# A nanobody against a Bacillales stress responsive protein

The target is a stress responsive protein from Bacillales, or possibly one domain of it. The nanobody's site combines a helical surface with a neighbouring strand.

Target sequence: MNTSNIKHMVVFKLHGGKNNANAEQFLKISEEELTTIPGVEQFEVLRQVSAKADYDYGFSMVFANQAAYEAYNNHPVHTQYVAERWMKEVSSFQEIDFQIFE

Starting nanobody: QLQLVETGGGLVKPGGSLRLSCVVSGFKITNSVMAWVRQAPGKELEWVSSIVPSRDITYYEDSVKGRFTISTDNAKNTLYLQMSSLKPEDTAVYYCARYSNDDSEPGEHHWGQGTQVTVSS

Computed backbone of the complex, before any changes:
Amino acid sequence: MNTSNIKHMVVFKLHGGKNNANAEQFLKISEEELTTIPGVEQFEVLRQVSAKADYDYGFSMVFANQAAYEAYNNHPVHTQYVAERWMKEVSSFQEIDFQIFE
Amino acid sequence: QLQLVETGGGLVKPGGSLRLSCVVSGFKITNSVMAWVRQAPGKELEWVSSIVPSRDITYYEDSVKGRFTISTDNAKNTLYLQMSSLKPEDTAVYYCARYSNDDSEPGEHHWGQGTQVTVSS
């Protein structure tokens, strides 16, 4: 990962929290759909292991640069995924984007 | 300043109709994914419908398909939910929600204050 790469992360909860019976399917479908988008690299599905945080799951991925991230963010598959799945299943989330510090 | 203001709720009989409106200021809805969500008494928040206003692509929760229609007036920066064939189970506070595609904004849900819909004999 070089200094222009963007590590795009999102941490989130599903409705019903850890008791959501559809969580595994949501995570699987999300990985399947989002990784079809050009420029998505190193996609990871993450589980919360900290007692200090109020989010149960996460996704992380890497983009080559800001332009690649913007293309992903505006890609029809991404916007359809948000409209069809994210808005339905996710009760709260926070996006966090990093670059290597020098 | 971002604001989402829901109106159009009220008391209706079963089988009746209502049109909800959400007037948005502080961002363009065409830069977002917009949704209606609802919360019935004693229940968790439930997603109702989503729209991609720039593409006019819509999605519906199964129990409202064929009865509810989500739409936008992009020139007025306004989201609508046309509800027909209303049932007592539709009784809830309805919230307008958005997900921003704009990288300069926080990646989190933004909601209005809600509007009450009551379906009762």

All structures and outcomes here are computed predictions, untested at the bench. Numbering runs sequentially along each chain rather than following an antibody scheme. Each round makes one mutation in the parent, the best design so far.

## CDR1 and CDR3 against the helical surface

Round 1 puts valine in place of the binder's Ala35, a CDR1 residue resting on target Met87. The mutation appears highly detrimental to predicted binding. No reliable complex emerges, and I suspect there is little room beyond a methyl group.

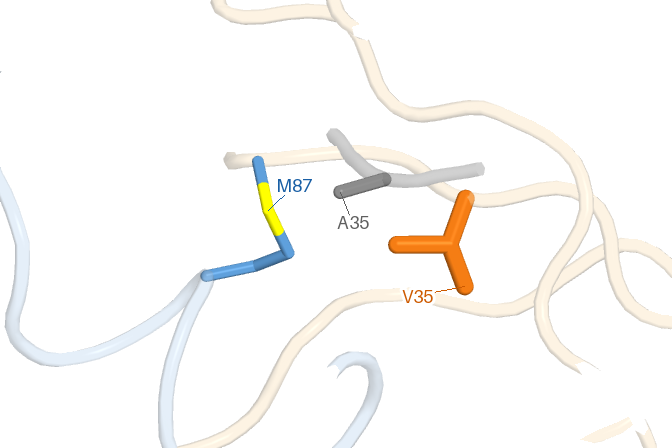
Valine in place of Ala35 near target Met87, with the old side chain gray, the new one orange and target residues blue. Here and below, any dashes link polar atoms that lie close in one sampled model; the discussion ignores those that don't recur across predictions.

Round 2 tries leucine in place of CDR3's Tyr99, which lies against target Val82, Trp86 and Phe93 and hydrogen-bonds to Glu95. Once leucine is in the sequence, affinity is expected to be far lower. The nanobody cannot be placed with confidence, plausibly because both ring and hydroxyl are gone.

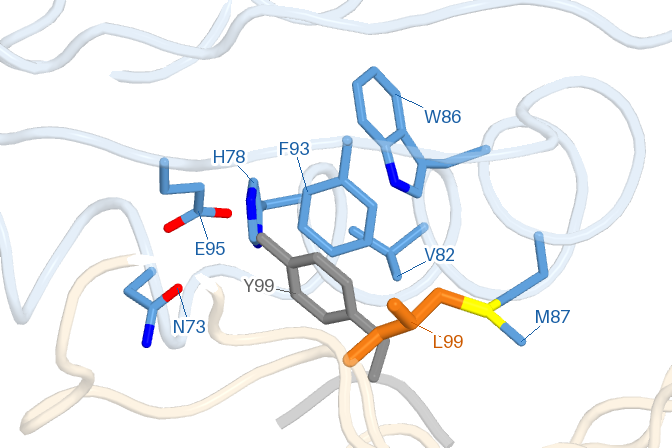
Leucine in place of Tyr99, with target Val82, Trp86, Phe93 and Glu95.

Round 3 puts histidine in place of Asn101, whose backbone hydrogen-bonds to target Asn73. In a word, the prediction is neutral, so the parent stays. Histidine touches and hydrogen-bonds to Asn73, apparently an even trade between polar residues.

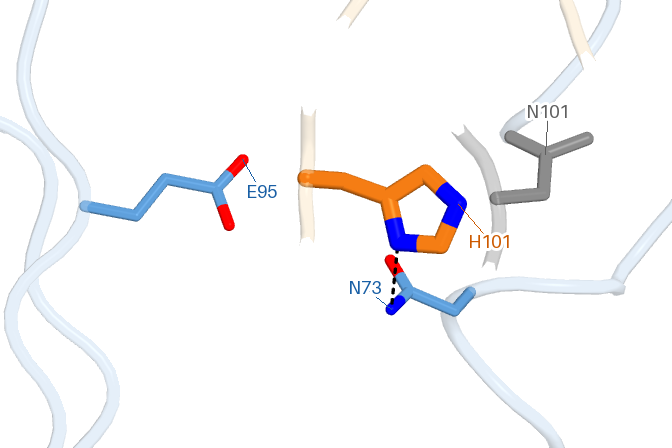
Histidine in place of Asn101 near target Asn73 and Glu95, with the old binder laid onto the new pose.

## CDR2 and CDR1 near target Ala83 and Met87

Round 4 tests lysine in place of CDR2's Ser50, which touches target Ala83 and hydrogen-bonds to its backbone. Given lysine, the binder is predicted to bind far worse. There is no dependable pose to inspect, but a long, charged chain probably cannot fit where serine approaches so closely.

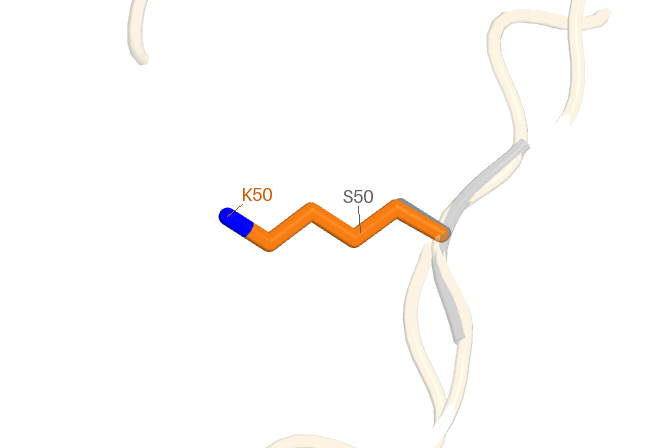
Lysine in place of Ser50, with the old binder laid onto the new pose.

Round 5 puts methionine in place of Ala35, the neighbour of target Met87. This appears severely detrimental in the model, and the binding geometry becomes uncertain. Since branched valine and flexible methionine both fare badly, size is the likely limit.

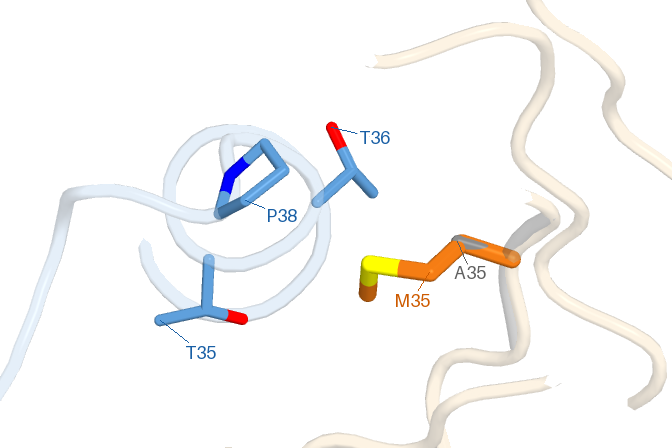
Methionine in place of Ala35, with target Thr35, Thr36 and Pro38 and the old binder overlaid on the new pose.

## The strand and the polar rim

Round 6 tries asparagine in place of CDR3's Gly107, which shares a backbone-to-backbone hydrogen bond with target Glu95. With asparagine present, predicted affinity is essentially unchanged, and glycine stays. Asparagine bonds to the Glu95 backbone and touches target Phe93, Gln94 and Glu95, while binder Val52 loses contact with target Thr79. Gains and losses may cancel.

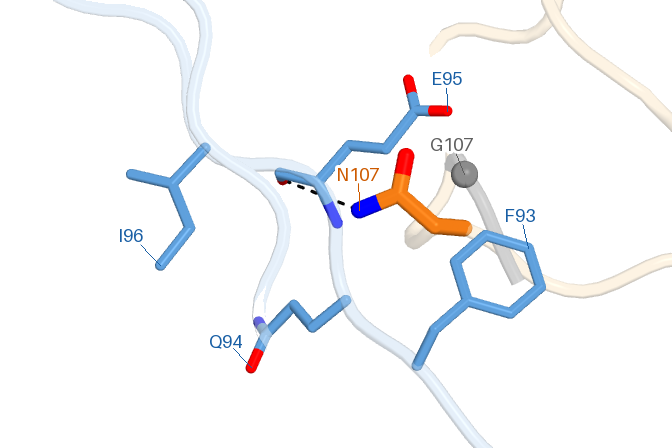
Asparagine in place of Gly107, beside target Phe93, Gln94, Glu95 and Ile96.

Round 7 puts lysine in place of CDR2's Arg55, which leans on target Pro76. I'd sum up the prediction as much worse. No trustworthy arrangement results, and that modest contact does not explain why so conservative a mutation costs so much.

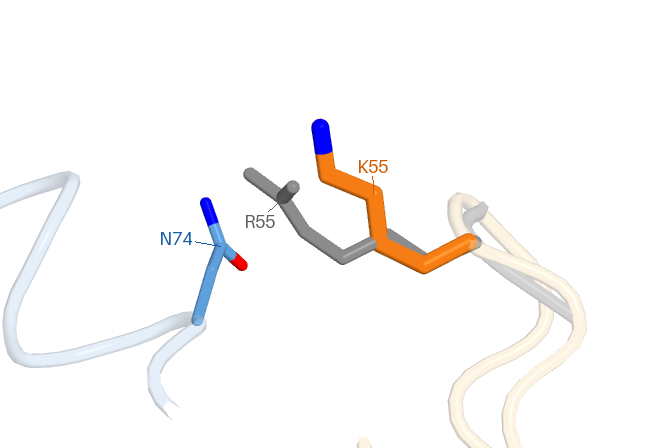
Lysine in place of Arg55 near target Asn74, with the old binder overlaid on the new pose.

Round 8 tests serine in place of CDR3's Asp103, which hydrogen-bonds to target Gln66 and touches Tyr69. Given serine, the binder is expected to bind better, and this becomes the parent. Serine keeps the Tyr69 contact without the Gln66 bond. My guess is that removing a negative charge near target Glu70 and Asp97 outweighs that loss.

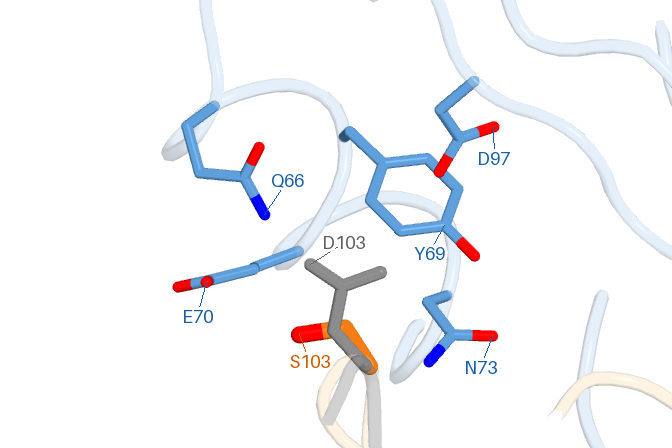
Serine in place of Asp103, with target Gln66, Tyr69, Glu70 and Asp97.

## CDR3 between helix and strand

Round 9 puts phenylalanine in place of Tyr99, which in this parent contacts target His78, Val82, Trp86, Met87 and Phe93 and hydrogen-bonds to Glu95. The mutation appears strongly detrimental to modelled binding, leaving no credible pose. Only the hydroxyl has been removed, which suggests that its bond to Glu95 matters greatly.

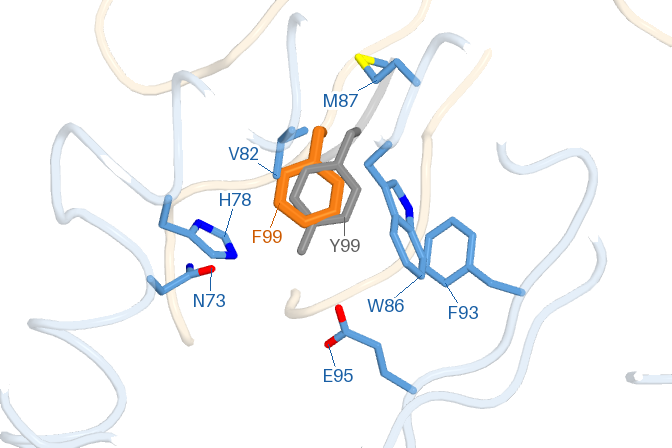
Phenylalanine in place of Tyr99, among target His78, Val82, Trp86, Met87, Phe93 and Glu95.

Round 10 tries arginine in place of Tyr99, amid the same target contacts. Once arginine is in, computed affinity is far lower and the placement unreliable. Arginine could in principle pair with target Glu95, but it presumably cannot stand in for an aromatic ring among largely nonpolar neighbours.

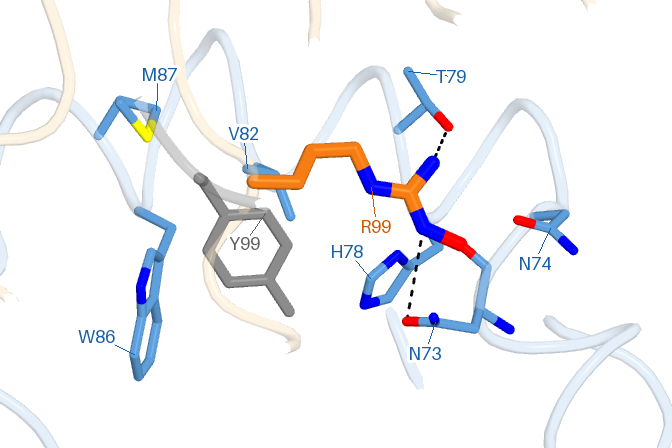
Arginine in place of Tyr99, with target His78, Val82, Trp86 and Met87.

Round 11 puts leucine in place of Asn101, whose contact is still the backbone bond to target Asn73. My word for this prediction is better, and leucine joins Ser103 in the parent. The backbone bond survives, and the side chain now rests on target Thr79, probably covering its methyl group with a well-matched nonpolar surface.

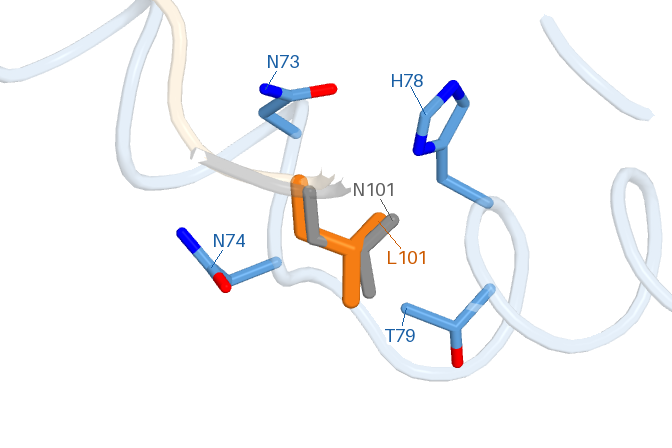
Leucine in place of Asn101, with target Asn73, Asn74, His78 and Thr79.

Round 12 tests isoleucine in place of Tyr99, now nestled against target His78, Val82, Trp86 and Phe93 and bonded to Glu95. Given isoleucine, the nanobody is predicted to bind far worse, with no well-defined complex. As with leucine here, hydrophobicity alone seems insufficient.

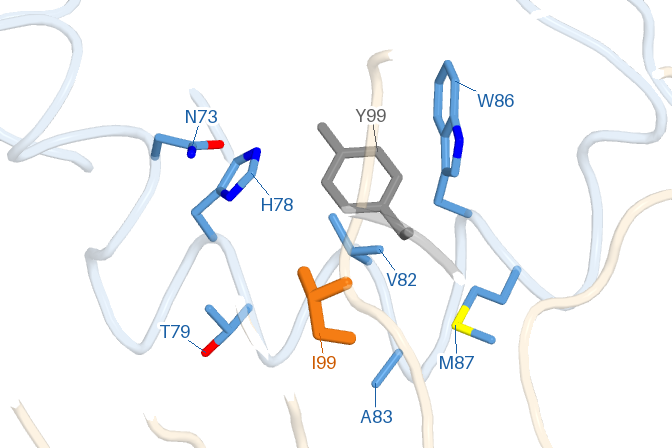
Isoleucine in place of Tyr99, with target His78, Thr79, Val82 and Trp86.

## The patch around target Phe93

Round 13 puts asparagine in place of CDR3's His109, which touches target Met87 and Phe93 and hydrogen-bonds to the Val90 backbone. This appears detrimental to predicted binding. Of those contacts only Phe93 remains, although binder Tyr59 gains packing and a hydrogen bond with target Gln80. The smaller side chain likely leaves the patch underfilled.

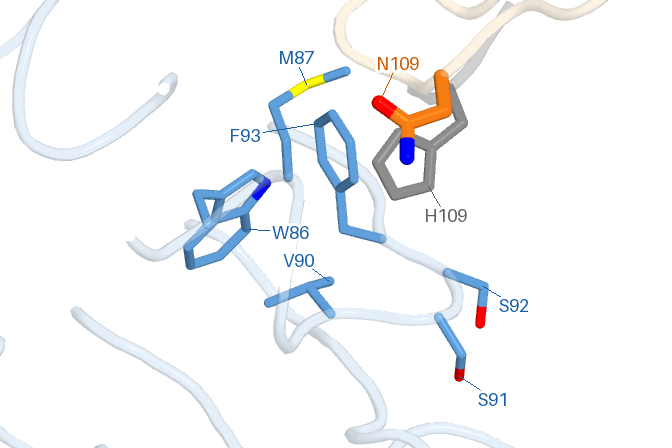
Asparagine in place of His109, with target Met87, Val90 and Phe93.

Round 14 tries phenylalanine in place of His109, starting from the same contacts with target Met87, Val90 and Phe93. With phenylalanine in the sequence, expected affinity is higher, and the mutation is carried forward. The ring meets target Trp86, Met87, Val90, Ser91, Ser92 and Phe93. This broader packing seems to repay the loss of both the hydrogen bond and binder Ser103's contact with target Tyr69.

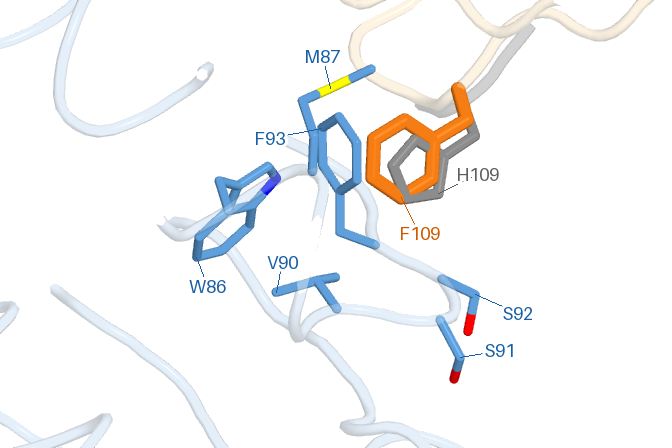
Phenylalanine in place of His109, with target Trp86, Met87, Val90, Ser91, Ser92 and Phe93.

## From target Thr79 across to the strand

Round 15 puts glutamate in place of Arg55, which now touches target Pro76 and hydrogen-bonds to Gln80. I'd call the prediction neutral, and arginine stays. Glutamate keeps both contacts and adds a hydrogen bond to target Thr79. Positive charge therefore looks dispensable, and lysine's result in an earlier parent remains unexplained.

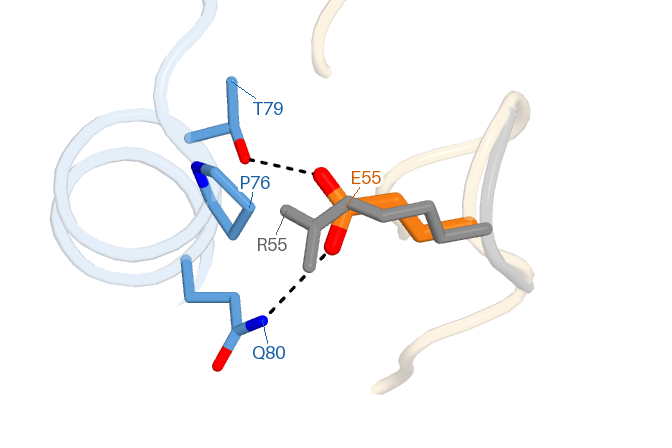
Glutamate in place of Arg55, with target Pro76, Thr79 and Gln80.

Round 16 tests histidine in place of Leu101, which sits on target Thr79 and bonds through its backbone to Asn73. Given histidine, the binder is expected to bind worse. Yet both contacts persist, new hydrogen bonds reach Thr79 and the Asn73 backbone, and binder Val33 picks up target Met87. Perhaps those bonds fail to repay stripping water from a polar ring, which would fit histidine merely matching asparagine earlier.

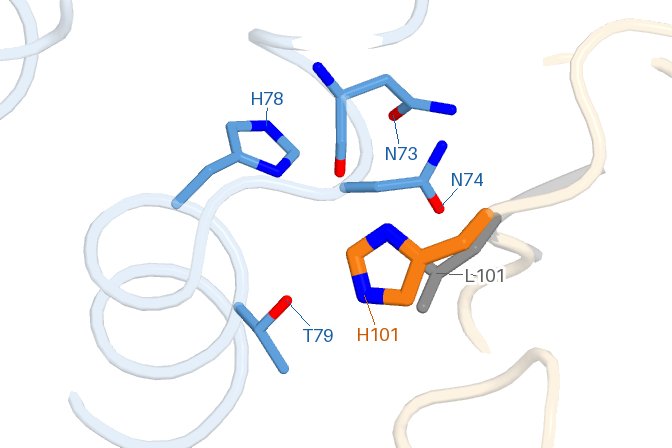
Histidine in place of Leu101, with target Asn73, Asn74, His78 and Thr79.

Round 17 puts aspartate in place of Phe109, which covers target Trp86, Met87 and Val90 through Phe93. The mutation appears detrimental to computed binding. Aspartate touches only Ser92 and Phe93, bonding to the latter's backbone, while binder Ser103 gains a bond to target Gln66 and contact with Tyr69. A small, charged group probably suits this greasy patch poorly.

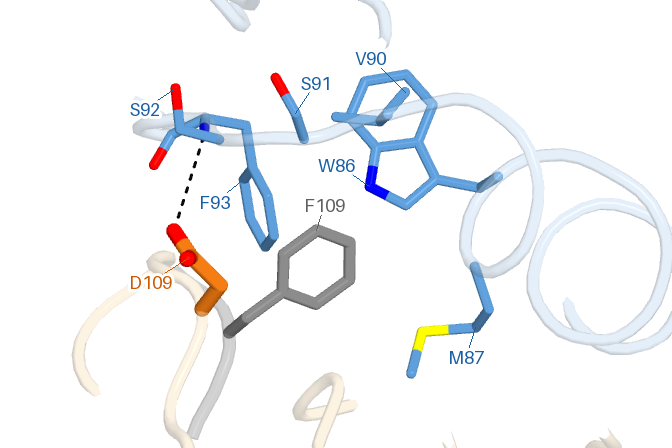
Aspartate in place of Phe109, with target Trp86, Met87, Ser92 and Phe93.

## The interface as a whole

The best design carries leucine in place of Asn101, serine in place of Asp103 and phenylalanine in place of His109, and is predicted to bind far better than the start.

Its sequence: QLQLVETGGGLVKPGGSLRLSCVVSGFKITNSVMAWVRQAPGKELEWVSSIVPSRDITYYEDSVKGRFTISTDNAKNTLYLQMSSLKPEDTAVYYCARYSLDSSEPGEFHWGQGTQVTVSS

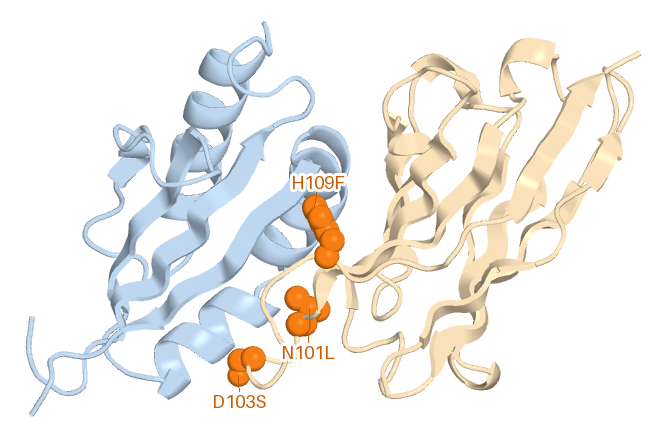
The final complex, with the target pale blue, the binder pale orange and side chains that differ from the start as orange spheres.

The predictions favor a binder whose CDR3 covers the target's hydrophobic surface around Trp86, Met87 and Phe93. They call for tyrosine at binder position 99, apparently for both its ring and its hydroxyl bond to target Glu95, and a nonpolar aromatic ring at 109. Leucine is preferred at 101, against target Thr79, and small, neutral serine at 103, which in the final model hydrogen-bonds to target Glu70. Binder Ala35 and Ser50 are best left small, while position 55 accepts arginine or glutamate and 107 accepts glycine or asparagine.

They disfavor extra bulk at 35, lysine at 50 or 55, every tested replacement for Tyr99, and the polar residues tried at 101 and 109, even where these add hydrogen bonds.